# Shaping a nanobody against a molybdopterin synthase subunit

The surface this nanobody covers combines strands, loops and short helical stretches, with aromatic, aliphatic and proline side chains lying among polar ones. It belongs to the molybdopterin synthase sulfur carrier subunit from Gemmatimonadota.

Target sequence: MGGRSICISPKLPYTPRLADPSPTITKFQCNVSISVNTVFFALYRDLVGESTLAVDLPVGATVADLVEELRGRGAPFDSLPTDPAVAVNQTYAMLDERLGTGDEVAFIPPVAGG

Starting nanobody: QVQLQESGGGLVQPGGSLRLSCAASGSIEGFDFLGWYRQDPGKGRELVALISSDGMGFYAGSVKGRFTISRDNAKNTVYLEMSSLKPEDTAVYYCNAEKTRSLTTSLNFWGQGTQVTVSS

Predicted structure:
Amino acid sequence: MGGRSICISPKLPYTPRLADPSPTITKFQCNVSISVNTVFFALYRDLVGESTLAVDLPVGATVADLVEELRGRGAPFDSLPTDPAVAVNQTYAMLDERLGTGDEVAFIPPVAGG
Amino acid sequence: QVQLQESGGGLVQPGGSLRLSCAASGSIEGFDFLGWYRQDPGKGRELVALISSDGMGFYAGSVKGRFTISRDNAKNTVYLEMSSLKPEDTAVYYCNAEKTRSLTTSLNFWGQGTQVTVSS
């Protein structure tokens, strides 16, 4: 169908209609959320106790939304800065950059220069 | 205390390539990040690239795809391979070694800088 669909993302109860006149079976994939991989270095790694962490976010989420999601989990994540330096797929990114499923978001401790 | 010495700067035509080296006076394995910064006269230093102790590189958007940072722990040296150089890349390039002390502070060691000039 067109570029927009109303998506229902239940665990169980929705069964798509598979008996239609089209011979091509197309699975409708509804993505109400994205999944990003966070990566932590140095003291961030020590703080959170993991080097990587998968995080689910709403479609359209930004780096800032990821930071808020993590900090909202409470300790130890609430010790993360509100405006950390981050890289998305190994390129430094602003807090307003949009994320997509499979993005790697690295949290990098304070950089020199300040 | 580590001392850092950059080399490999110079004059190059647009589209050209250079390899910067940064030799450390001691082991680089104790630092959380090694990196390259650049500075225009009268401005602050701008991050160009960082490399983690695990060897993962991170880049400013303006240089991604053109520059590659690497490290050789046995030689205590970090490199910046620069290709497809543009006049905008003209700057003094500084090597930095960083050890994180807290979530808001770090210990930094700087080299003296090497000039890169990209012009016809």

All structures and binding effects here are computed predictions, not laboratory measurements. Numbering runs sequentially along each chain and follows no antibody scheme. Every swap is in the binder, and each variant is built on and compared with the working design, the best so far.

## F33L/L50F/Y59V

Problem: In CDR1, Phe33 rests on target Phe41, Ile108 and Pro109. In CDR2, Leu50 grazes target Tyr92, Ile108 and Val111, while Tyr59 pairs its backbone with target Gln90 and Tyr92. Are these swaps expected to enhance or reduce affinity?

Solution: They are expected to reduce it greatly. No reliable binding pose emerges, and no single swap can be blamed.

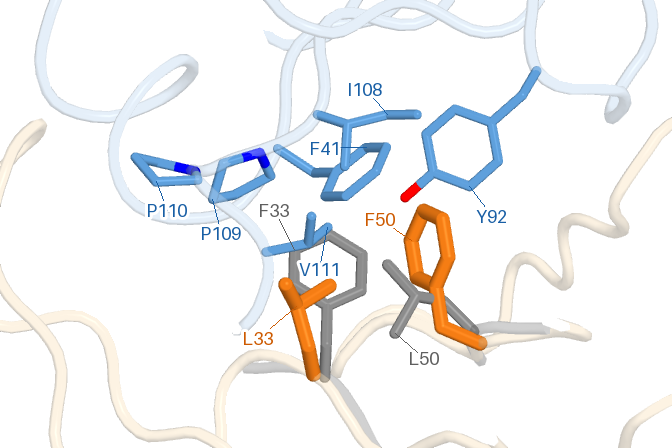
F33L and L50F near target Phe41, Tyr92 and Ile108, with old side chains gray, new ones orange and target residues blue. In every panel, a dashed line is a polar contact in that particular model; only those that persist from model to model count as bonds in the text.

## N96F

Problem: Asn96 in CDR3 just reaches target Ala112. Does phenylalanine strengthen, weaken or preserve binding?

Solution: It weakens predicted binding. The ring meets target Val111, but binder Tyr37 and Trp110 stop packing against target Ala112, suggesting that its bulk unsettles this loop.

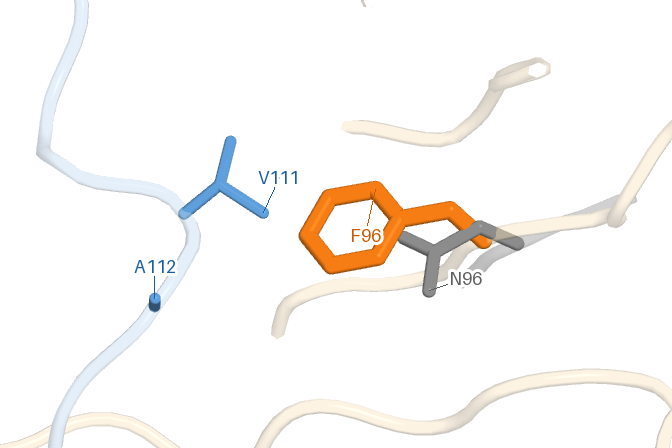
N96F beside target Val111 and Ala112.

## D32N

Problem: Asp32 in CDR1 lies against target Ala42. What's the verdict on its neutral counterpart?

Solution: Unfavourable, with weaker modelled binding. Asn32 keeps the contact; the lost charge may matter, but the contacts do not show why.

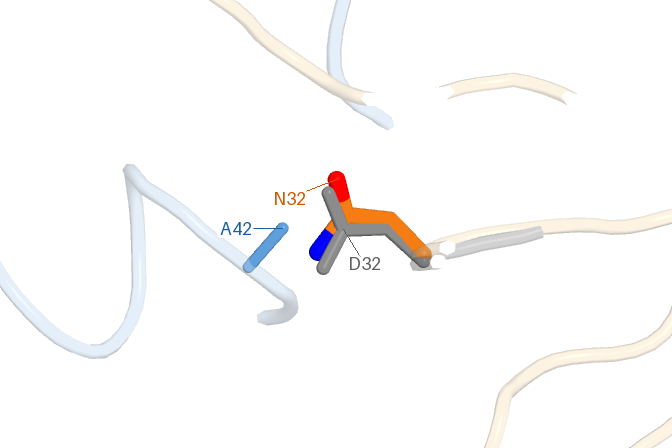
D32N beside target Ala42.

## N108H

Problem: Asn108 in CDR3 touches target Ala112. Is histidine expected to be affinity-enhancing or affinity-reducing?

Solution: It is expected to be enhancing, and N108H joins the working design. His108 retains target Ala112 and adds Val111, probably because a flat ring offers this nonpolar stretch more surface.

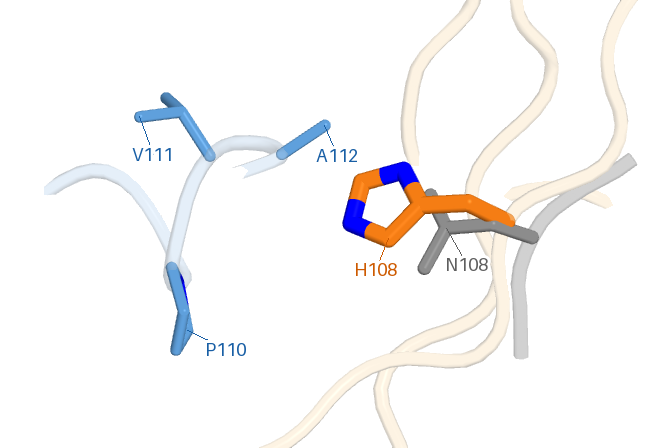
N108H with target Pro110, Val111 and Ala112.

## M56A/F58M/T104I

Problem: In CDR2, Met56 touches target Phe41 and Gln90, and Phe58 covers these plus target Ala87, Tyr92, Ala106 and Ile108. Thr104 in CDR3 skims target Pro81 and Pro110. What is your best estimate for binding?

Solution: It weakens sharply, by this prediction. Ala56 loses target Gln90, Met58 loses target Tyr92 and Ala106, and binder Lys64 gives up hydrogen bonds to target Asn89 and Thr91. New packing, including Ile104 on target Pro81, apparently cannot compensate, though the swaps' separate effects are unknown.

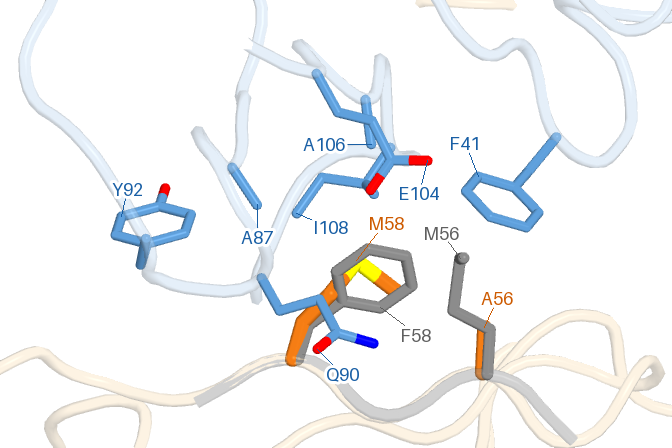
F58M and M56A among target Phe41, Gln90, Tyr92 and Ile108.

## Y59F

Problem: Tyr59 in CDR2 forms backbone hydrogen bonds with target Gln90 and Tyr92. What's the verdict on removing its hydroxyl?

Solution: Neutral, with predicted binding about unchanged. The bonds need no hydroxyl and persist, while binder Thr104 settles against target Pro81. The working design keeps tyrosine.

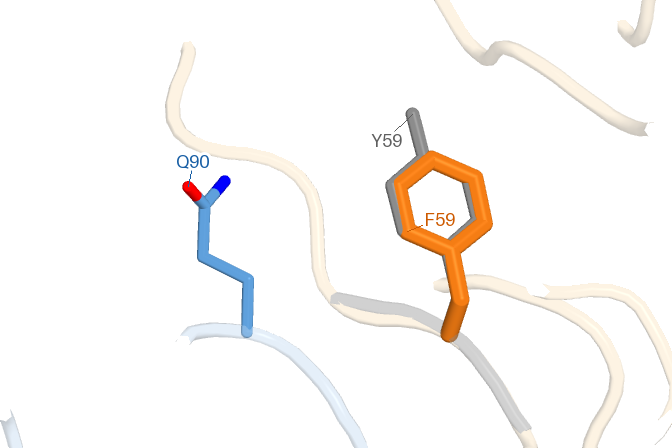
Y59F beside target Gln90.

## E98A

Problem: Glu98 in CDR3 brushes target Pro109 and Pro110. Should alanine enhance or reduce affinity?

Solution: It is expected to do neither, so Glu98 stays. Ala98 makes no lasting contact, and target Ala112 loses its hydrogen bond from binder Tyr37 and its packing with binder Trp110, apparently at little cost.

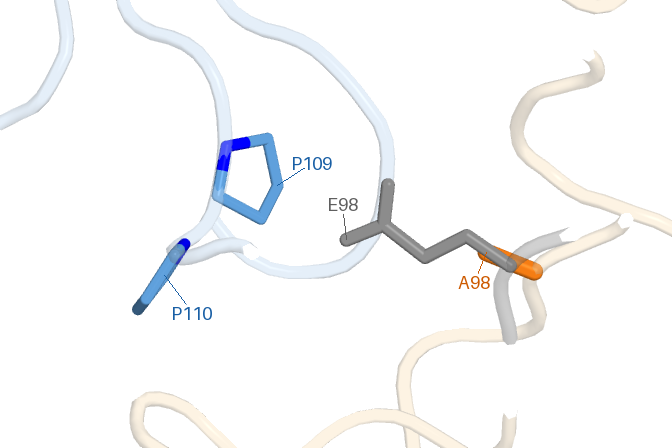
E98A near target Pro109 and Pro110.

## T100I

Problem: Thr100 in CDR3 sits against target Leu43 and Pro109. Would you estimate that isoleucine strengthens, weakens or preserves binding?

Solution: It weakens binding, by this computed estimate. Ile100 touches the same residues, so the contacts offer no explanation; the position may prefer a polar group.

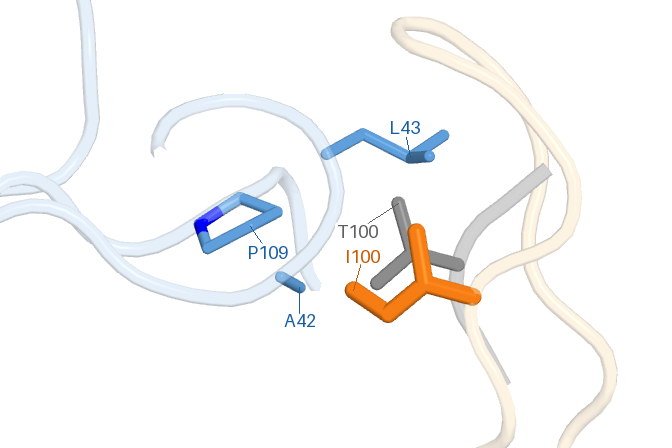
T100I with target Ala42, Leu43 and Pro109.

## D32E/F33Y/F58A

Problem: Binder Asp32 touches target Ala42, while binder Phe33 and Phe58 share the patch around target Phe41 and Ile108. What's the verdict on changing them together?

Solution: Very unfavourable, with much weaker predicted binding and no dependable pose. Removing the broadly packed Phe58 ring is a plausible cause, but the other swaps may contribute.

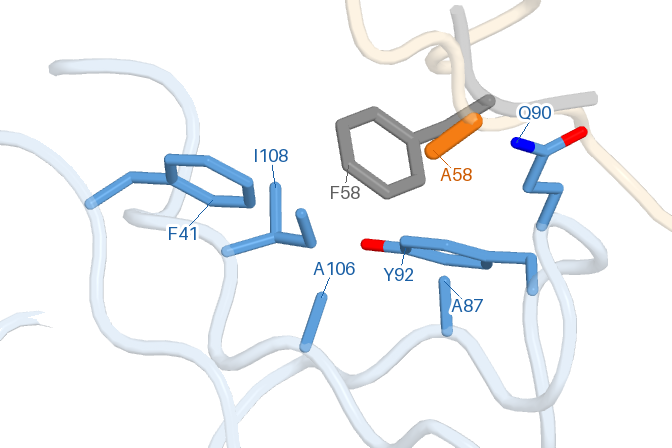
F58A facing target Phe41, Ala87, Tyr92 and Ile108.

## S106T

Problem: Ser106 in CDR3 lightly touches target Pro109 and Pro110. Is an added methyl group expected to enhance or reduce affinity?

Solution: It is expected to reduce it. Thr106 makes the same faint contacts, leaving the loss unexplained.

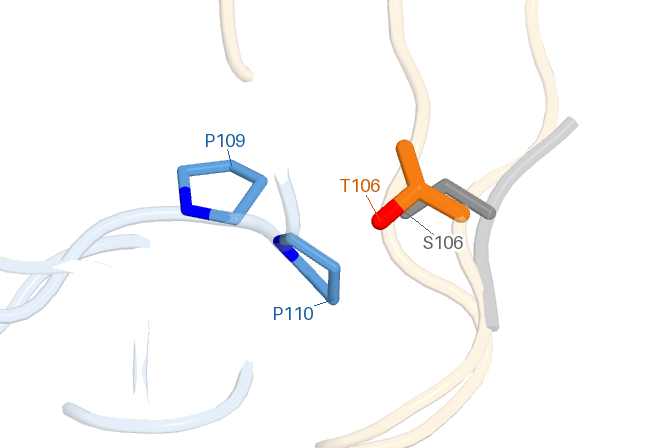
S106T near target Pro109 and Pro110.

## S52T/D54F/L103I

Problem: In CDR2, Ser52 touches target Phe41 and Asp54 forms a salt bridge with target Arg45. Leu103 in CDR3 nestles among target Leu43, Tyr44, Ser79 and Pro81. Does this variant strengthen, weaken or preserve binding?

Solution: It greatly weakens modelled binding. Thr52 and Phe54 make no stable contact, Ile103 touches only target Leu47, and binder Phe33 leaves target Ile108. The damage may be spread across these sites.

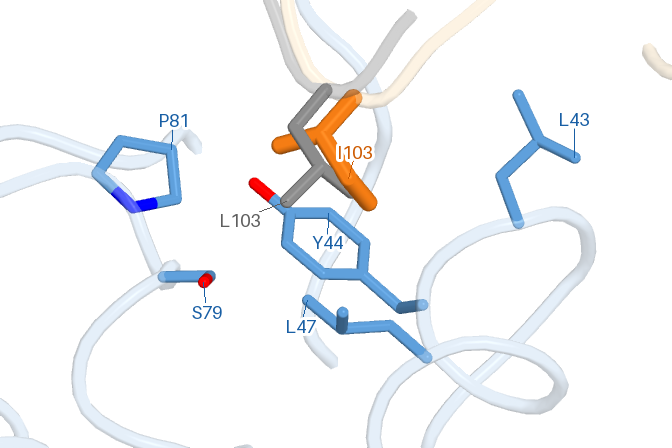
L103I with target Leu43, Tyr44, Leu47, Ser79 and Pro81.

## G57A

Problem: Gly57 in CDR2 hydrogen-bonds through its backbone to target Gln90. What's the verdict on alanine?

Solution: Strongly unfavourable for predicted binding. That bond survives, but binder Tyr37 and His108 lose their hold on target Ala112. Glycine may permit a backbone shape that seats the wider interface.

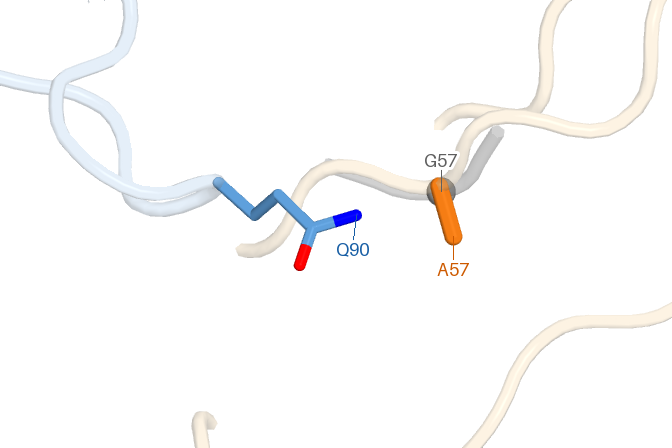
G57A beside target Gln90.

## L103E

Problem: Binder Leu103 contacts target Leu43, Tyr44, Ser79 and Pro81. Is glutamate expected to raise or lower affinity?

Solution: It is expected to lower it. Glu103 retains only target Leu43, although binder Leu47 gains target Val111. A charge probably suits this largely nonpolar patch poorly.

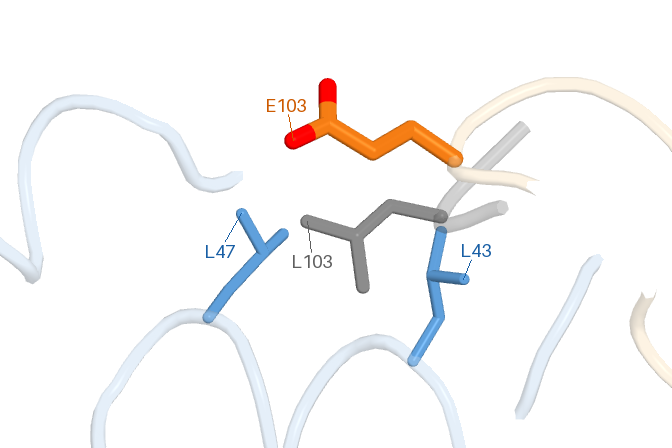
L103E near target Leu43 and Leu47, with the old binder overlaid on the new pose.

## G57R

Problem: Binder Gly57 bonds to target Gln90 through its backbone. What is your best estimate for binding with arginine here?

Solution: It weakens, by this prediction. The bond disappears, and binder Tyr37 trades target Ala112 for Val111. Since the smaller alanine fares worse, losing glycine's flexibility seems more important than size.

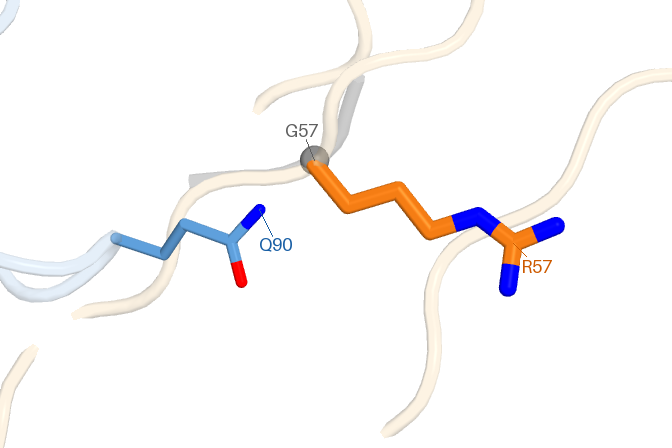
G57R beside target Gln90.

## L50A

Problem: Leu50 in CDR2 only grazes target Tyr92, Ile108 and Val111. What's the verdict on shortening it?

Solution: Favourable: predicted binding improves, and L50A enters the working design. Ala50 merely brushes target Tyr92, but binder Tyr37 and Leu47 gain target Val111, and binder Glu98 packs against target Pro109. The freed space may let these residues settle closer.

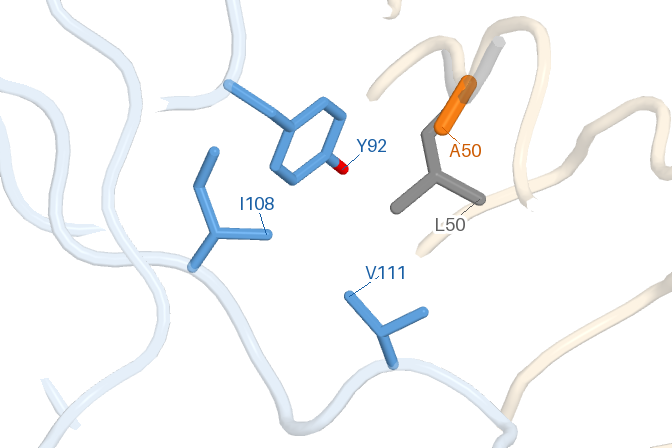
L50A near target Tyr92, Ile108 and Val111.

## G30D/A50L/T100E

Problem: Gly30 in CDR1 has no lasting target contact, binder Ala50 brushes target Tyr92, and binder Thr100 touches target Leu43. Is this combination expected to enhance or reduce affinity?

Solution: It is expected to enhance it, and all three swaps are carried forward. Glu100 packs against target Leu43 and hydrogen-bonds to its backbone, which an isoleucine side chain cannot do. The restored Leu50 now presses on target Ile108 and Pro109, while Asp30 finds no steady partner. Binder Asp54 gains target Phe41, and binder Phe33 loses target Ile108. The new hydrogen bond may help, but no swap can be credited alone.

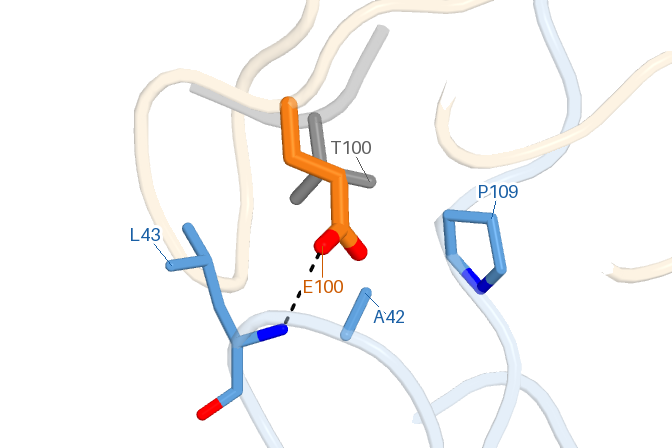
T100E with target Ala42, Leu43 and Pro109.

## D54S

Problem: Asp54 in CDR2 touches target Phe41 and pairs with target Arg45. Does serine strengthen, weaken or preserve binding?

Solution: It roughly preserves computed binding, and Asp54 stays. Ser54 loses the salt bridge and only skims target Phe41, suggesting that the charge pair adds little.

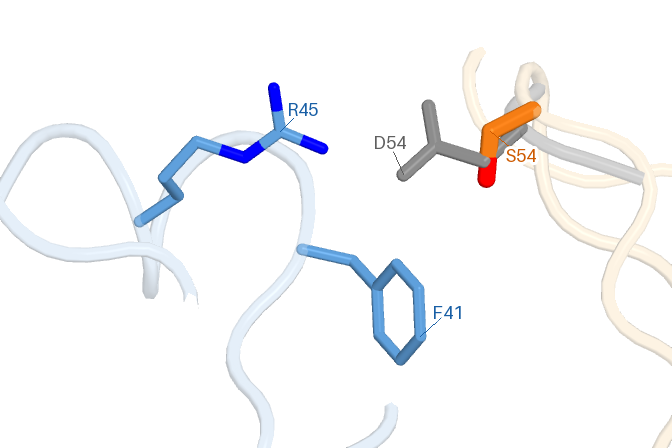
D54S near target Phe41 and Arg45.

## What this target wants from a binder

The best design carries G30D/T100E/N108H, with leucine back at position 50, and is predicted to bind far better than the start.

Final nanobody: QVQLQESGGGLVQPGGSLRLSCAASGSIEDFDFLGWYRQDPGKGRELVALISSDGMGFYAGSVKGRFTISRDNAKNTVYLEMSSLKPEDTAVYYCNAEKERSLTTSLHFWGQGTQVTVSS

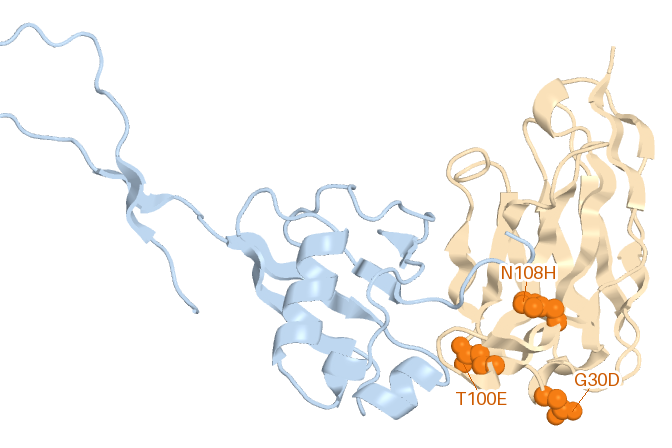
The final complex, with the target pale blue, the binder pale orange and the G30D/T100E/N108H side chains as orange spheres.

The predictions favour keeping binder Phe33 and Phe58 as aromatic cover around target Phe41, although both are changed only in combinations. Alongside, they favour glycine at binder position 57 and backbone pairing from position 59, where tyrosine or phenylalanine serves.

In CDR3, they favour nonpolar Leu103 against target Leu43, Tyr44 and Pro81, a polar residue at 100 near the backbone of target Leu43, and histidine at 108 beside target Ala112, which framework residues Tyr37 and Trp110 also hold. Binder positions 54 and 98 tolerate small, uncharged side chains, and position 50 accepts alanine or leucine depending on context.

The predictions disfavour replacing binder Gly57, charging position 103, or placing phenylalanine at 96 or isoleucine at 100. Even the conservative D32N and S106T lower predicted binding, so light contact does not mean a position is free to change.